Q: The target is a UspA domain protein from Halalkalicoccus: MQILVPIDGSGSSFDALRFGVEFARGFDADLAVVHFAAERTEATDDLFERARGEIRDGGLEADPELIETDVVTESGAARKVGERIVSLARERGYDHVVMGRATSGRLERFVVGSASEAVVEESDLPVTLIP

The starting nanobody is: QVQLQESGGGLVQAGGSLRLSCAASGNTRGLGAMGWYRQAPGKEREFVAGIVVDATAYADSVKGRFTISRDNAKNTVYLQMNSLKPEDTAVYYCAAEDTDTNAEYWGQGTQVTVSS

Folding the sequences together gives this model.
Amino acid sequence: MQILVPIDGSGSSFDALRFGVEFARGFDADLAVVHFAAERTEATDDLFERARGEIRDGGLEADPELIETDVVTESGAARKVGERIVSLARERGYDHVVMGRATSGRLERFVVGSASEAVVEESDLPVTLIP
Amino acid sequence: QVQLQESGGGLVQAGGSLRLSCAASGNTRGLGAMGWYRQAPGKEREFVAGIVVDATAYADSVKGRFTISRDNAKNTVYLQMNSLKPEDTAVYYCAAEDTDTNAEYWGQGTQVTVSS
Repeated sequence: MQILVPIDGSGSSFDALRFGVEFARGFDADLAVVHFAAERTEATDDLFERARGEIRDGGLEADPELIETDVVTESGAARKVGERIVSLARERGYDHVVMGRATSGRLERFVVGSASEAVVEESDLPVTLIP
Repeated sequence: QVQLQESGGGLVQAGGSLRLSCAASGNTRGLGAMGWYRQAPGKEREFVAGIVVDATAYADSVKGRFTISRDNAKNTVYLQMNSLKPEDTAVYYCAAEDTDTNAEYWGQGTQVTVSS
């Protein structure tokens, strides 16, 4: 069983990561943590170090993976990231997606948007949304 | 507490450029979102640009002319403003959010005036 947790730096994505770690432990499942960006930057490295900390604190080992994509630079990027999450899950045969629900911060909502809405609409596999 | 310190505002002719800077100080761990808003006279404050990690977004009115960037080592966000128009005249506010608590922090604002 493989569980996919997309992260984007939002508080809800890290709540989802913490839940995903416990979920993977409970089912003795593999954990895949991904981030979508046009290129790897210092901000990406900081994000991944934070994610590794949460995973280790939860008693697992996994390395976050960067999925490079230009959709993050386009209009409606959050929705397109959601569509990319679904296609990635089909391509790699993930069994379950655990992700943050739409962001709660006002400024944060302007930037990272509603990737979870696209995933719920288009996914044909189980999705757990963490508020 | 977090303090936001803005700089780079001023008077510029239409078609010109300005670069705003906003340095965050204090307890900056957890500041996941940073960005810029503006308020023109007689108007409501509006979103201009924001950045979360490596993701950016812009208001439609500035897209293609303004660029937001962030230097995490300096806890500083920048707004490069090109091809400025008189309607860009406003007080520009730096904003930051803590990703865990959703606490909002604001700068005092810096005046940008674009003359025709």

All structures here, and all verdicts on whether binding rises, falls or holds, are computed rather than measured.

Numbering sequentially along each chain, what does L31I+E97Q do to the binder?

A: L31 in CDR1 has no steady contact. E97 in CDR3 rests on target G105 and L107 and hydrogen-bonds to the backbone of R106, L107 and E108, close to E108's like charge. The mutant ranks higher and becomes the incumbent. Q97 keeps the bonds to L107 and E108 and lies against E108, while I31 makes no steady contact and binder N102 loosens from target S104. Relief of charge repulsion may help, but neither edit is tested alone.

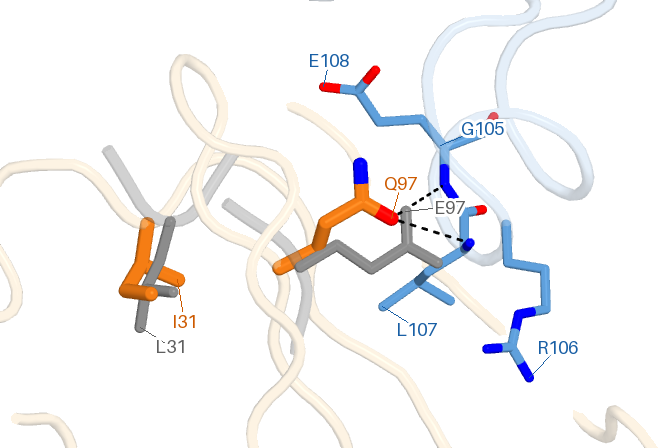
L31I+E97Q near target G105 to E108, with old side chains gray, new ones orange and target residues blue. Throughout, dashed lines are the polar contacts of just the one model drawn; the text counts only contacts that most of the models share.

Q: What about G50E+N102K?

A: G50 in CDR2 grazes target V111, and N102 in CDR3 brushes target S104 and G105. This mutant scores below the incumbent. It has no reliable placement, so new contacts are unknown. A charged side chain may be unwelcome beside nonpolar V111.

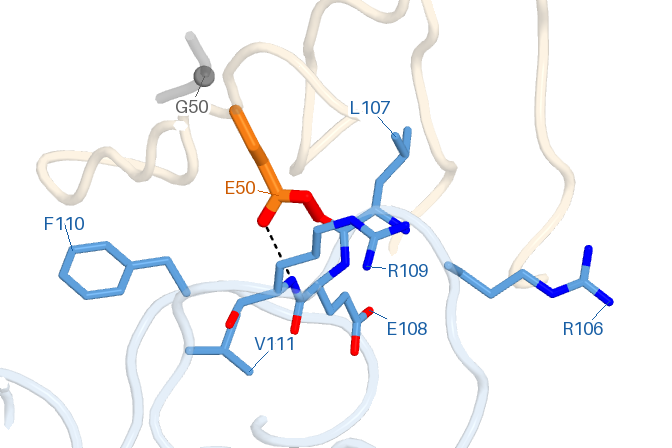
G50E with target residues R106 to V111.

Q: And G50E+A95N?

A: Besides G50's light contact with target V111, A95 at the base of CDR3 just reaches target L107. Predicted binding is far weaker. The complex is too uncertain to read, but both edits put larger, polar groups beside hydrophobic residues, where they could shed water without gaining a partner.

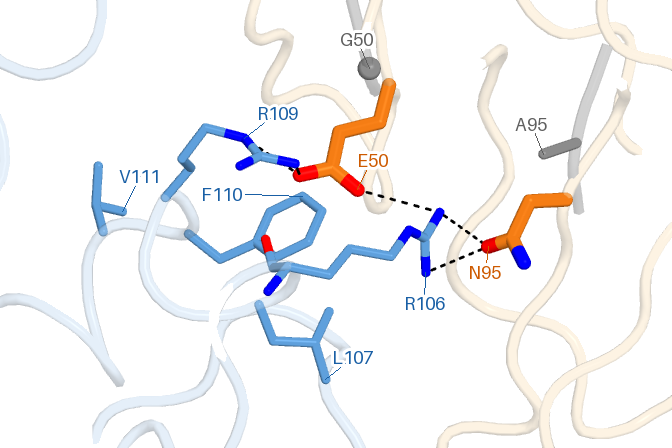
G50E+A95N near target L107, F110 and V111.

Q: How does N102P+E104L fare?

A: In CDR3, N102 skims target S104 and G105, and E104 lightly touches target R106. The mutant ranks much lower, with no dependable binding mode. Proline may constrain the loop, and leucine removes a negative charge near the arginine. Either could be responsible.

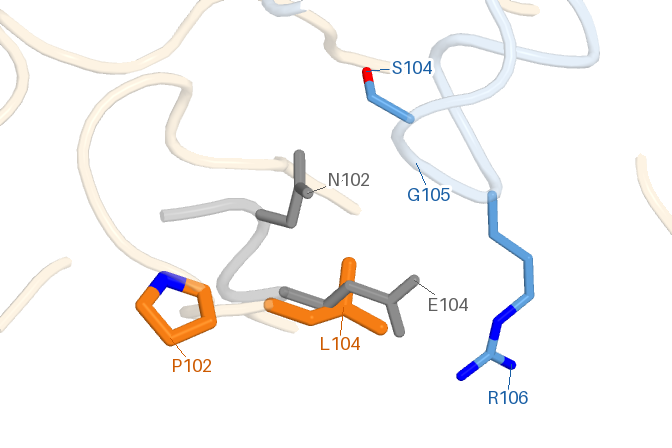
N102P+E104L laid onto the incumbent's pose, beside target S104, G105 and R106.

Q: What happens with G50D+N102R?

A: The old residues again offer only faint contacts, G50 with target V111 and N102 with target S104 and G105. By the score, the mutant is far inferior. Its position on the target is unresolved. As with G50E+N102K, an acid at 50 comes with a long, positive side chain at 102, so their effects cannot be separated.

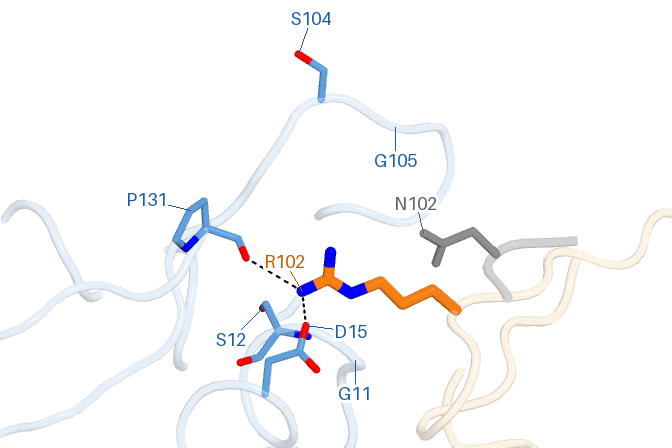
N102R near target G11, S12, D15, S104 and G105.

Q: What does A33M+E104Q do?

A: A33 in CDR1 sits against target L107, and E104 grazes target R106. This pair scores far below the incumbent, and the prediction settles on no clear arrangement. Methionine may crowd a spot that suits alanine, while glutamine gives up the attraction to R106.

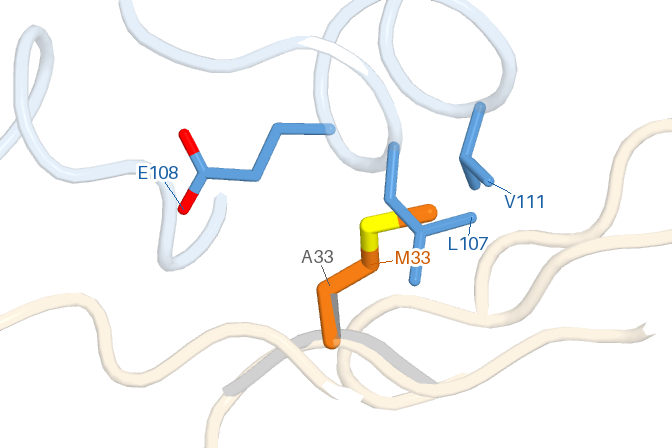
A33M laid onto the incumbent's pose, with target L107, E108 and V111.

Q: And A33W+T99L?

A: A33 contacts target L107, while T99 in CDR3 lies at the edge of target G9, S10, G11, R50 and E108. The mutant ranks far worse. No trustworthy pose emerges. Tryptophan plausibly overfills the space beside L107, though leucine could also fit poorly at 99.

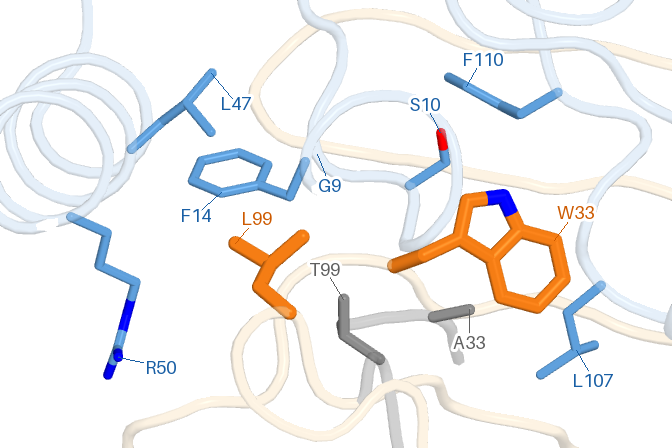
A33W+T99L among target G9, S10, F14, L47, R50, L107 and F110.

Q: What comes of G35S+G50F?

A: Binder G35 just meets target L107, and G50 just meets target V111. Predicted binding is much weaker, and the docking is uncertain. Phenylalanine is hydrophobic, so charge cannot explain every result at 50. These glycines may simply leave room for the target's helix.

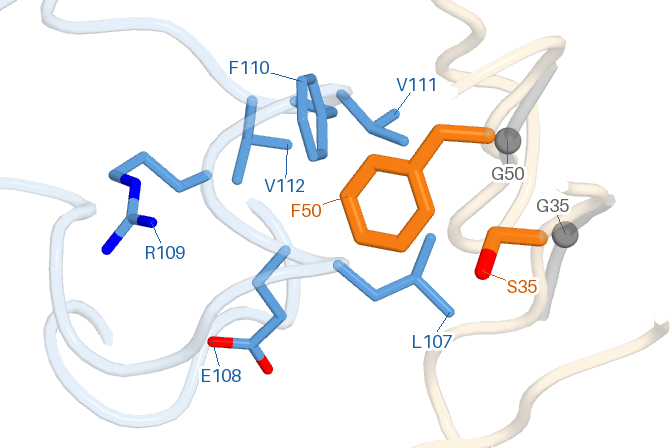
G35S+G50F laid onto the incumbent's pose, beside target L107 to V112.

Q: How about I51P+N102Y?

A: I51 in CDR2 brushes target V111, and N102 brushes target S104 and G105. The mutant is far inferior by the score, with no convincing placement. Proline removes a backbone hydrogen-bond donor and may distort the strand entering CDR2, which leaves tyrosine's own effect unclear.

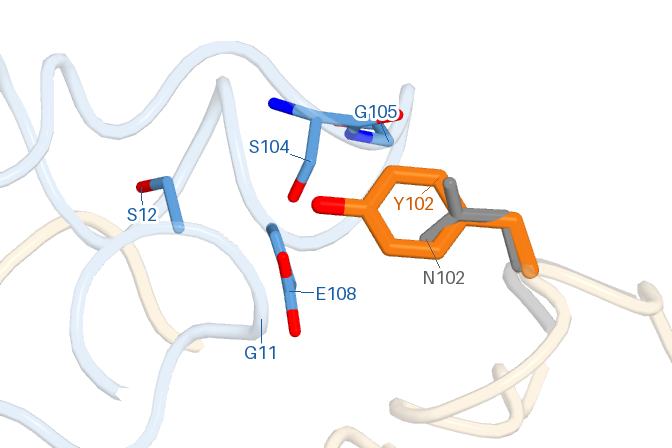
N102Y laid onto the incumbent's pose, near target G11, S12, S104, G105 and E108.

Q: What does T99V do?

A: T99 makes marginal contacts with target G9, S10, G11, R50 and E108. The mutant scores far above the incumbent and replaces it. V99 touches nearly the same residues, still lightly. Elsewhere, binder N72 gains contact with target D46, and binder E104 settles against target R106. Valine keeps threonine's branched shape but swaps a hydroxyl for a methyl, which may be cheaper to shield from water. The contacts alone do not explain so large a gain.

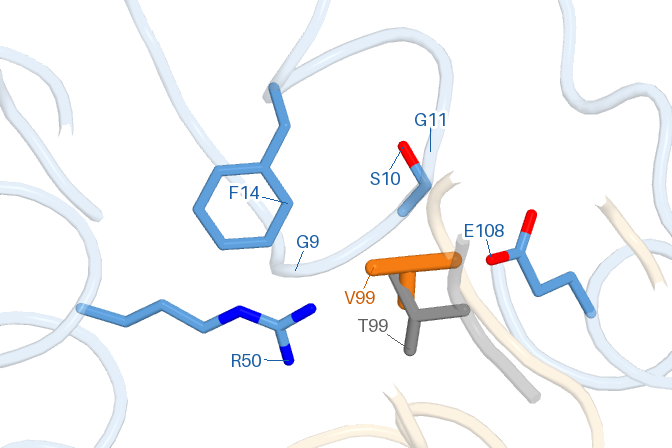
T99V with target G9, S10, G11, F14, R50 and E108.

Q: What about G30Q+A57Y?

A: G30 in CDR1 grazes target R50, and A57 in CDR2 rests on target V111. This mutant ranks lower. Q30 and Y57 keep those partners, and binder Y37 gains hydrogen bonds to the backbone of target R106 and L107. However, binder A33, F47 and V52 lose contact with target E108, L107 and V112, respectively. The bulky ring may shift the helix, trading away close nonpolar fit.

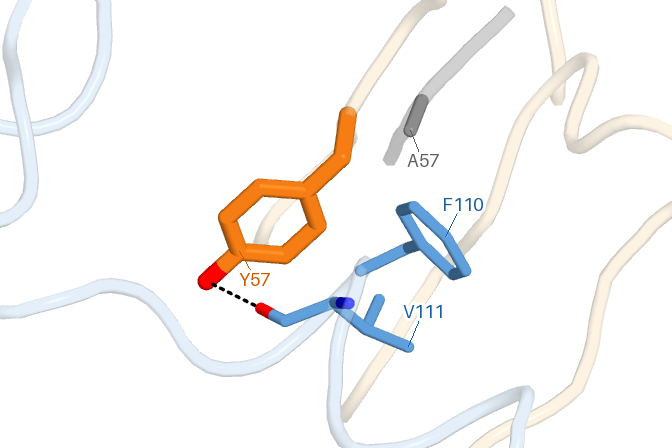
A57Y beside target F110 and V111.

Q: And T56I+A57P?

A: Both CDR2 residues face target V111, T56 loosely and A57 closely. Predicted binding is far weaker. With no reliable structure of the complex, one can only suspect that proline disturbs the backbone presenting this surface, though isoleucine may contribute.

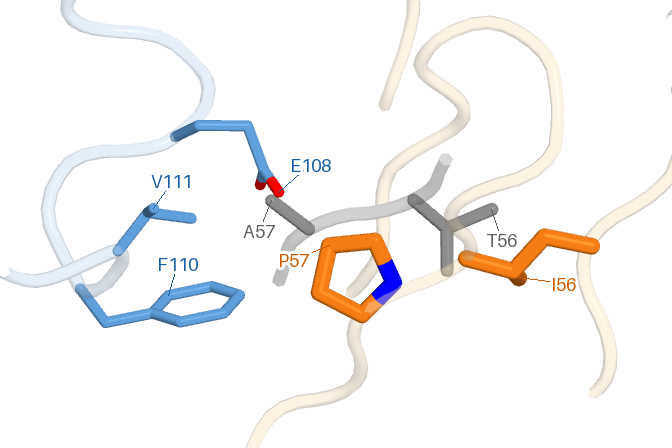
T56I+A57P near target E108, F110 and V111.

Q: How does R29K+A57F fare?

A: R29 in CDR1 just reaches target R50, and A57 lies against target V111. The mutant ranks much worse, and its binding mode is unclear. Lysine preserves the charge, so suspicion falls on another large ring at 57, although that edit is not isolated.

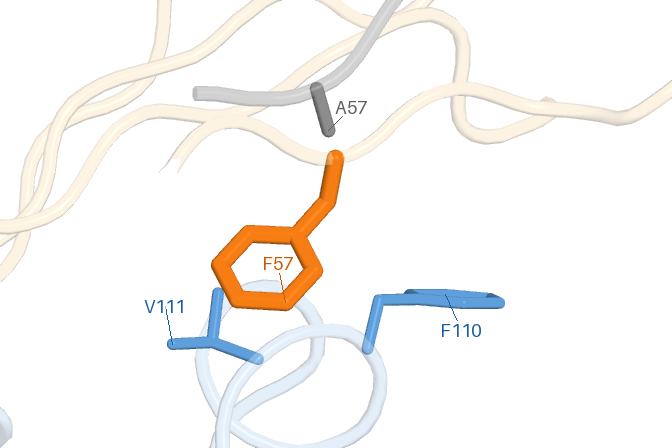
A57F next to target F110 and V111.

Q: What happens with Q97E+N102H?

A: In the incumbent, Q97 touches target G105 and hydrogen-bonds to the backbone of R106, L107 and E108. N102 rests on target S104 and hydrogen-bonds to it. The mutant is superior by the score and becomes the incumbent.

The restored E97 forms a salt bridge with target R106 and keeps the bonds to L107 and E108, despite E108's like charge. H102 contacts target G11, hydrogen-bonds to D15 and makes a backbone hydrogen bond with R106. Binder V52 and N72 lose their contacts with target V112 and D46, and binder D100 nears the like charge of target E54. The new polar links plausibly outweigh those costs. Since each direction of the swap at 97 accompanies a gain, the choice there may depend on its neighbours.

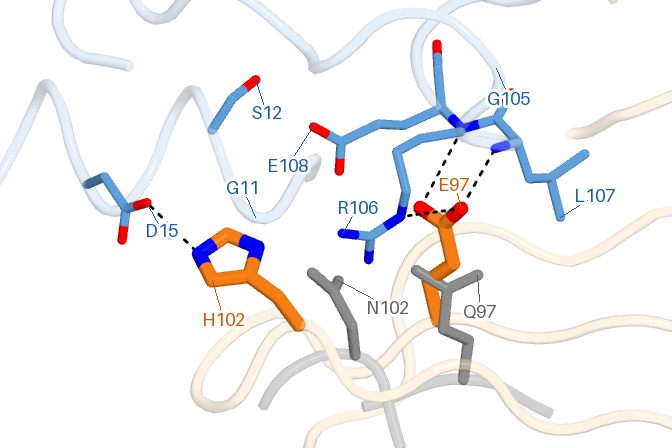
Q97E+N102H with target G11, S12, D15 and G105 to E108.

Q: What does R29S+G30R do?

A: Both CDR1 residues only skim target R50. The mutant ranks about level with the incumbent, which stays. S29 and R30 remain marginal to R50. Binder H102 trades its backbone bond with target R106 for another hydrogen bond and closer contact, while binder E97 loses its salt bridge and E104 loosens from R106. Moving an arginine along the rim probably matters little, and the other shifts may offset one another.

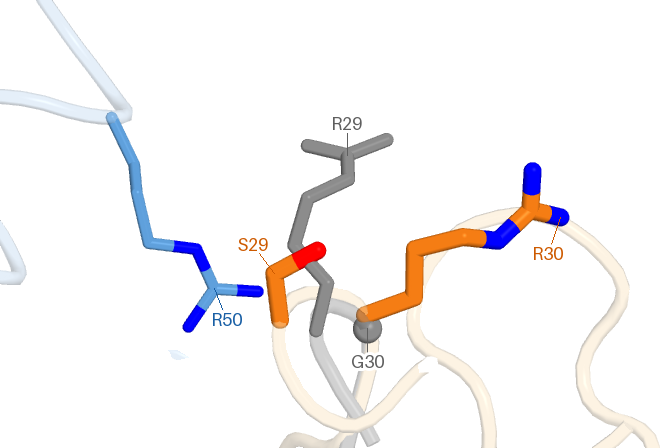
R29S+G30R beside target R50.

Q: Which design is best overall?

A: The incumbent established by Q97E+N102H. It differs from the start by L31I+T99V+N102H and ranks far higher, with a confidently predicted interface. Its sequence is: QVQLQESGGGLVQAGGSLRLSCAASGNTRGIGAMGWYRQAPGKEREFVAGIVVDATAYADSVKGRFTISRDNAKNTVYLQMNSLKPEDTAVYYCAAEDVDTHAEYWGQGTQVTVSS

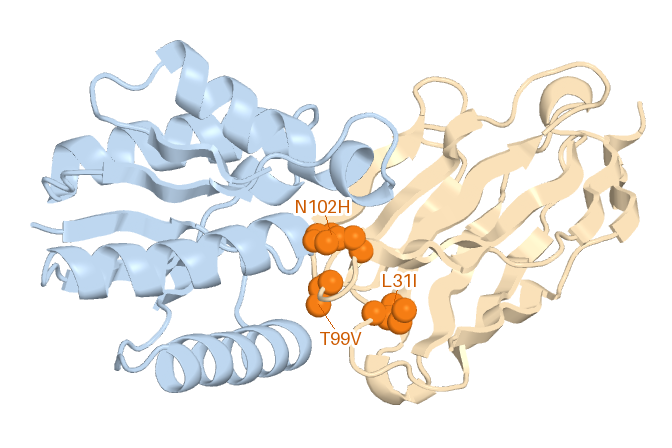
The final complex, with the target pale blue, the binder pale orange and side chains that differ from the start as orange spheres.

Q: What does this target want from a binder?

A: The predictions favor a close nonpolar fit around the target's L107, F110 and V111. Binder Y37 and F47 supply aromatic rings against L107 and F110, A33 meets L107, and V52 and A57 meet V111. Nearby, binder V53 rests on target A43, and binder D54 hydrogen-bonds to target H35.

In CDR3, they favor a compact hydrophobic residue at 99. Valine is the only edit with an isolated gain, and in the final design it lies against target S10, G11 and F14. Position 97 suits glutamate or glutamine, either of which bonds to the backbone of target L107 and E108. Acidic side chains pair with the target's arginines, binder E97 and E104 with R106 and binder D100 with R18 and R50. Histidine at 102, alongside E97, adds a hydrogen bond to target D15.

The predictions disfavor enlarging binder A33, G35, G50, A57 or A95, placing proline at 51, 57 or 102, and removing the charge at 104. Those warnings all come from paired edits, so each is provisional.